A proline, set between a cysteine and a tyrosine in a surface loop, lay at the heart of the binding site on the target, a bacterial MIP18 family-like domain-containing protein. The starting design was a 92-residue minibinder that met this site mainly with its first strand and two helices. All structures were computed, and every effect came from comparing predicted interfaces, with nothing measured.

Target sequence: MTKQDILRVLDHILDPDLRDRSIVEMGFVREDDIEVKEEEIQVSYTVGGPLCPYSAAVGIIIRYTLHQKFKKRIRVRMKEGHYQQELVNQILGDEAQFNEFFEKIKSQNLLSACLRA

Starting design, the first baseline: QRVELLFAFFSNDDTVQLIFRYGGYIYRLRLKRKTLRLLRESASPERIYRAMAAIVKRASEEGPEKVTATVKDENGEPIEVEVEIERERLRR

The first mutant was D13N, in a binder loop where the aspartate formed a salt bridge with target R19. The predicted effect was neutral. Asparagine hydrogen-bonded to R19 instead, and binder R37 gained packing against target D17. An uncharged polar partner apparently served the arginine about as well.

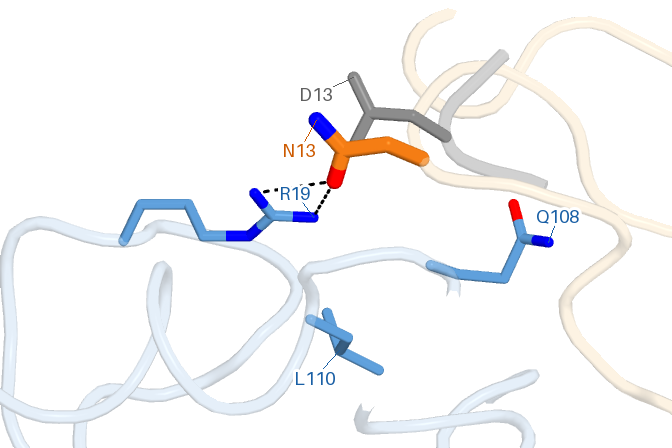
D13N near target R19, Q108 and L110, with the old side chain gray, the new one orange and target residues blue. Throughout, dashed lines are the polar contacts of just the one model drawn; the text goes by what most predictions agree on, which may be fewer bonds.

P45A changed a proline in the binder's second helix that rested on target P50. It was predicted to leave binding unchanged. Alanine reached both P50 and target L51, so the ring seemed dispensable.

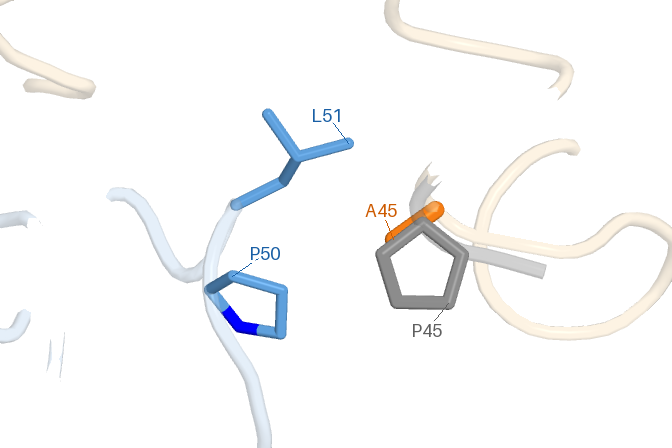
P45A beside target P50 and L51.

L5V+V16L altered the binder's first and second strands, where L5 lay against target Y83 and V16 against target P53. The pair was predicted to diminish binding sharply, and no reliable complex emerged. Valine may have been too short to reach Y83, or leucine too bulky beside P53, but the two mutations were not separated.

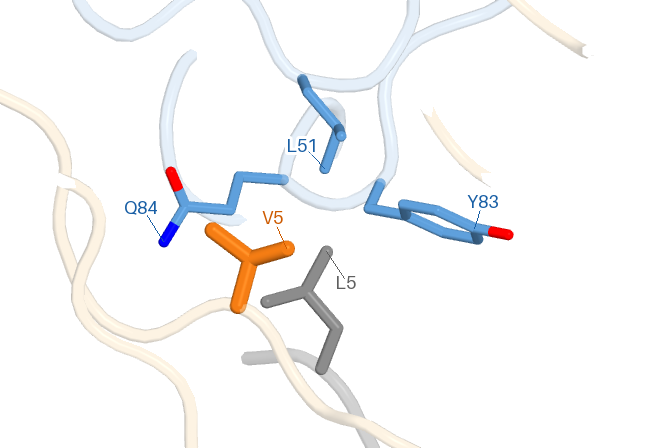
L5V with target L51, Y83 and Q84.

F10L replaced a first-strand phenylalanine that sat among target Y54, K104, I105, Q108 and L110, its backbone hydrogen-bonded to that of target P53. This mutation was computed to be highly unfavorable, leaving the binder's placement uncertain. Leucine is hydrophobic too, so the pocket probably needed the size and flat face of the ring, which may also have held the backbone in position.

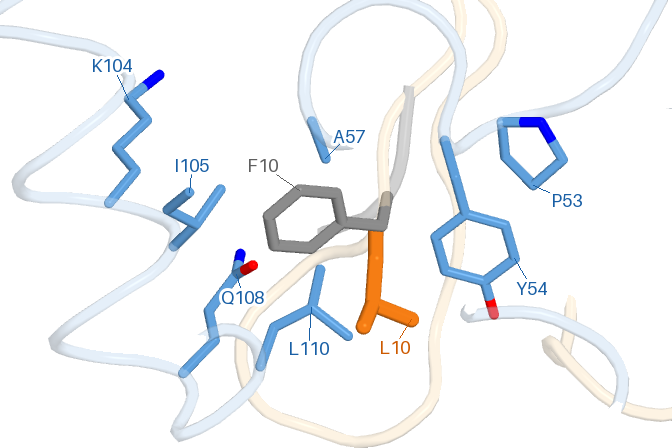
F10L among target P53, Y54, K104, I105, Q108 and L110.

L5K+F10M changed the same phenylalanine along with the leucine on target Y83. The predicted effect was strongly negative, again without a dependable binding geometry. Flexible methionine may have been another poor substitute for the ring, although the new lysine could also have been responsible.

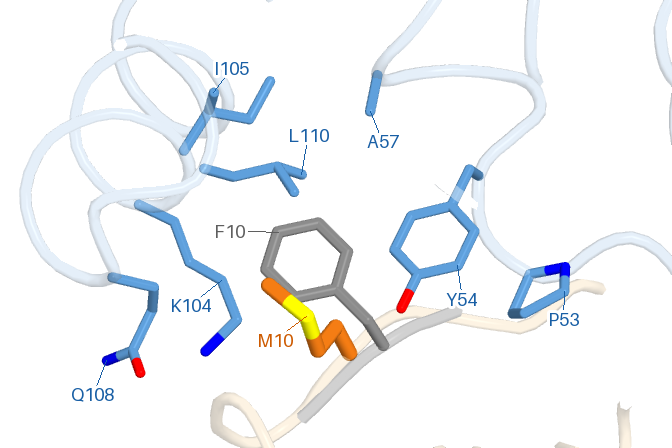
F10M laid onto the earlier design's pose, with target P53, Y54, K104 and L110.

In F7S+D13N, the loop mutation at the R19 salt bridge was joined by one in the first strand, where F7 packed against target Q84, L87 and F101. The combination was predicted to be deleterious. Serine only grazed Q84 and L87, while N13 again hydrogen-bonded to R19. Since D13N alone had been neutral, suspicion fell on the lost ring.

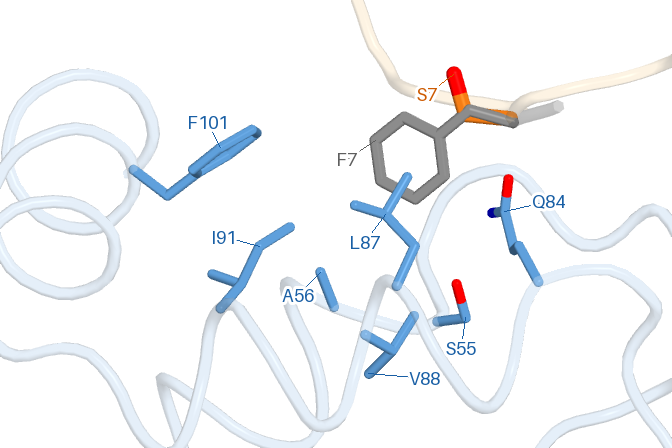
F7S facing target Q84, L87, I91 and F101.

F7S was then made alone, removing the same ring from Q84, L87 and F101. It was predicted to diminish binding. Serine packed only against Q84, and binder F9 lost its contact with target K104. A new hydrogen bond from the backbone of binder A8 to Q84 did not make up the difference. A small polar side chain presumably left the greasy L87 and F101 surface uncovered.

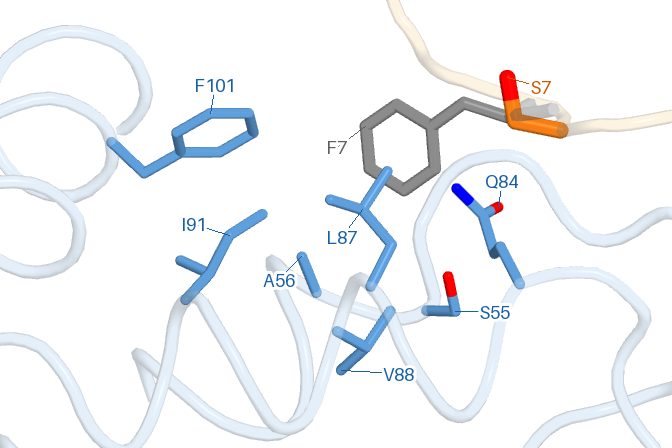
F7S alone, with target Q84, L87, I91 and F101.

A8V enlarged the next residue along the strand, an alanine that only brushed target L51, C52, P53 and S55. The predicted effect was positive, and this mutant became the baseline. Valine packed against L51 and P53, and binder P45 gained contact with target Y83. The branched side chain, well suited to a strand, likely filled space against the nonpolar loop that a methyl group had left open.

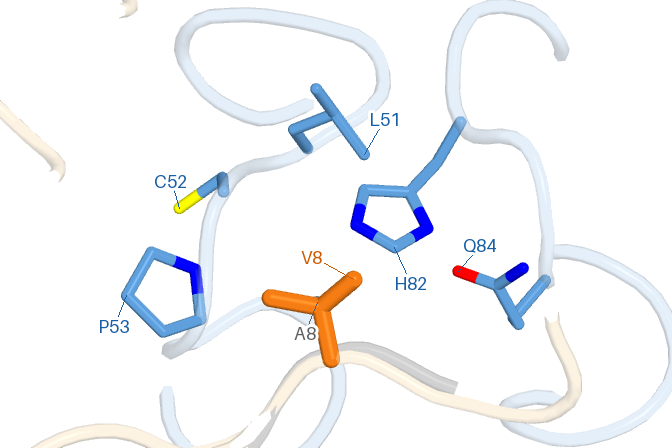
A8V against target L51, C52 and P53.

S11L+P45A followed. Binder S11 hydrogen-bonded through its backbone to target K104, and P45 now touched target P50 and Y83. Together the mutations were predicted to boost binding, and both joined A8V in the baseline. L11 kept the backbone bond without adding contacts, while A45 added target L51. P45A had been neutral before A8V, and S11L was never tried alone, so neither could claim the gain, which the contacts did not clearly explain.

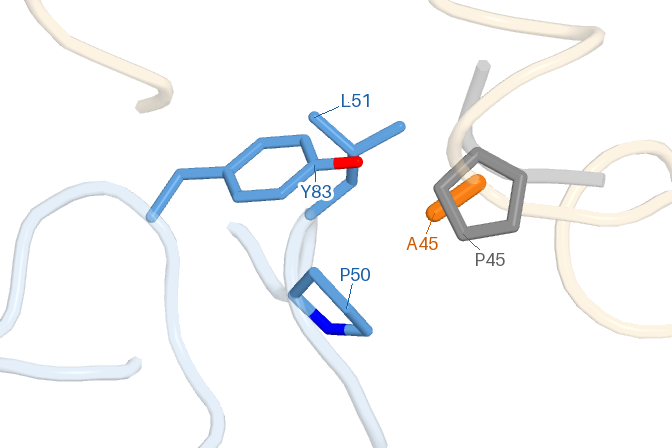
P45A with target P50, L51 and Y83.

F7N+V81I replaced the ring on target Q84, L87 and F101, plus a fifth-strand valine with no persistent target contact. The predicted effect was severely negative, and the complex could not be modelled with confidence. Polar asparagine probably suited that hydrophobic patch poorly, as serine had, though a contribution from V81I could not be excluded.

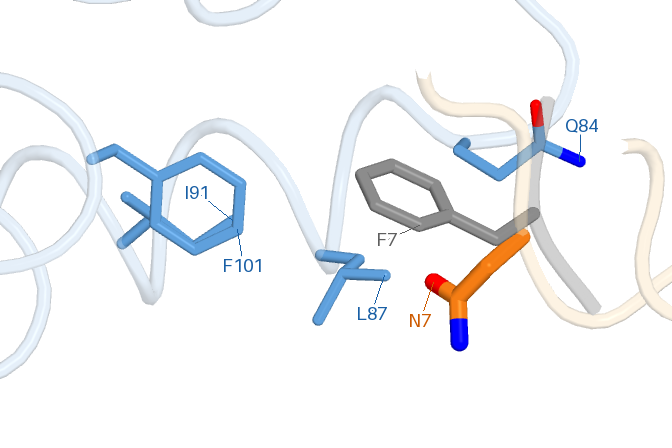
F7N laid onto the earlier design's pose, near target Q84, L87 and F101.

K34S shortened a lysine in the binder's first helix that had no lasting contact with the target. It was predicted to be neutral. Serine stayed clear as well, consistent with a position outside the interface.

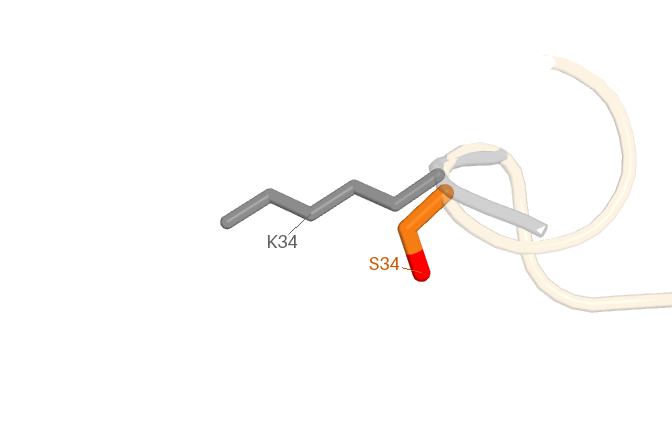
K34S, with no target residue close enough to be drawn.

N12D put a negative charge at the end of the first strand, where asparagine only skimmed target Q108. The computed effect was negligible. Aspartate remained just as marginal, and binder L5 lost its packing on target Y83, hinting that this contact mattered little.

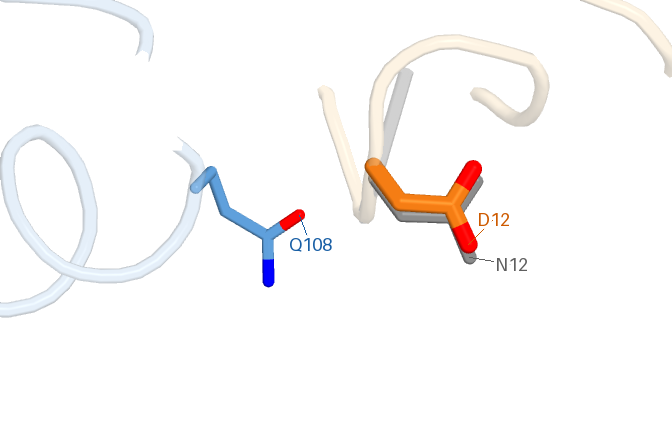
N12D near target Q108.

D13N+V67A combined the mutation at the R19 salt bridge with one in the fourth strand, where valine made no regular target contact. Predicted binding stayed about level. N13 hydrogen-bonded to R19 and A67 stayed out of the interface, so the target probably saw little difference.

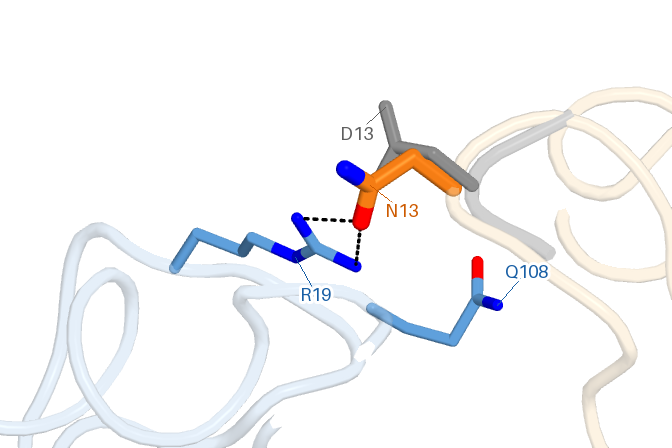
D13N, from D13N+V67A, with target R19 and Q108.

D13N was next made alone on this baseline, where the aspartate still paired with target R19. Once more it was computed to be neutral. The hydrogen bond returned, suggesting that the charge at this position was optional.

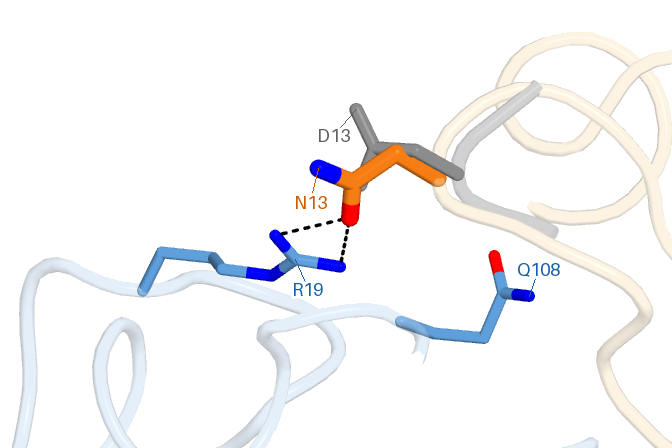
D13N alone, with target R19 and Q108.

D13N+R33I removed that salt bridge along with a first-helix arginine, which packed against target Y54 but lay close to the like charge of target R19. The pair was computed to be unfavorable. Isoleucine hardly reached Y54, N13 left R19 to pack against and hydrogen-bond with target Q108, and binder R40 lost its hydrogen bond to the backbone of target G48. Because D13N alone was neutral here, adding R33I made the difference. The long arginine's packing on Y54 may have been worth more than relief from repulsion.

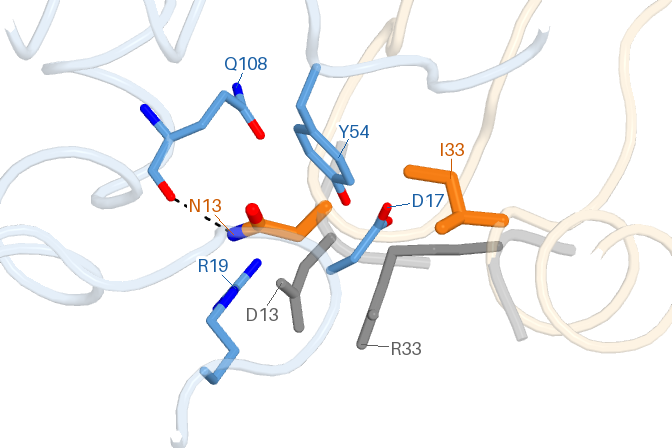
D13N+R33I with target D17, R19, Y54 and Q108.

Y49L changed a second-helix tyrosine that made only glancing contact with target Y83. The predicted effect was neutral. Leucine packed against target L51 and Y83, and the contacts did not explain why this brought no gain.

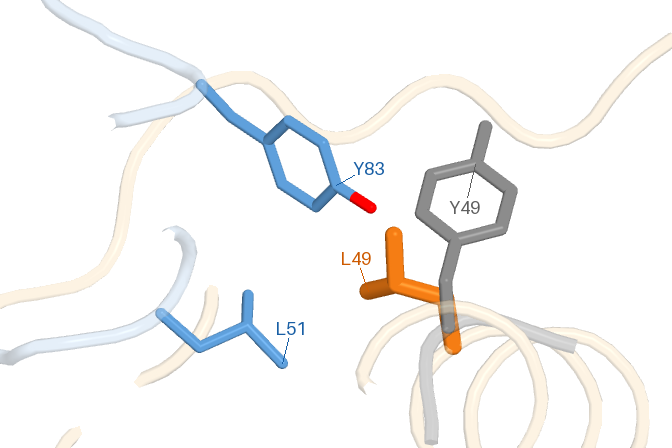
Y49L beside target L51 and Y83.

The best design was A8V+S11L+P45A. It was predicted to bind far better than the start, with a confidently modelled interface.

Final sequence: QRVELLFVFFLNDDTVQLIFRYGGYIYRLRLKRKTLRLLRESASAERIYRAMAAIVKRASEEGPEKVTATVKDENGEPIEVEVEIERERLRR

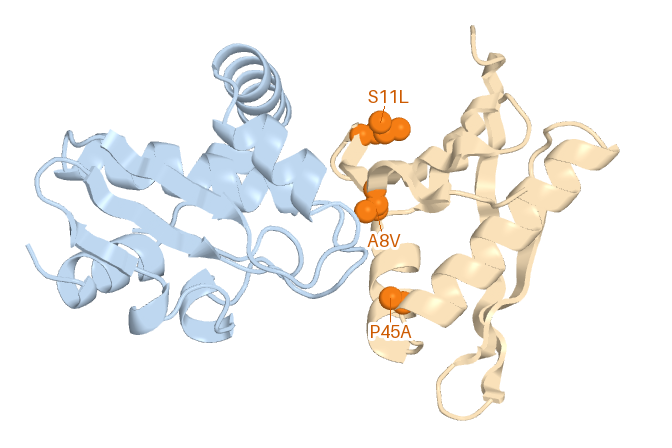
The final complex, with the target pale blue, the binder pale orange and the side chains that differ from the start as orange spheres.

For this target, the predictions favored a binder strand lying along the P53 loop, with backbone hydrogen bonds from positions 10 and 11 to target P53 and K104. They favored phenylalanine at 10, among target Y54, K104, Q108 and L110, and at 7, against target L87 and F101. Position 8 did better with valine than alanine against target L51 and P53, and L11 with A45 helped as a pair. Binder F9 on target F101 and K104, L36 and I48 on the P53 loop, and R37 and R40 at target D17 completed the modelled interface but were never varied. Position 13 accepted aspartate or asparagine opposite target R19. The predictions argued against aliphatic side chains at 10, small polar ones at 7, the L5V+V16L pair, and giving up R33's packing on target Y54 merely to remove a like charge.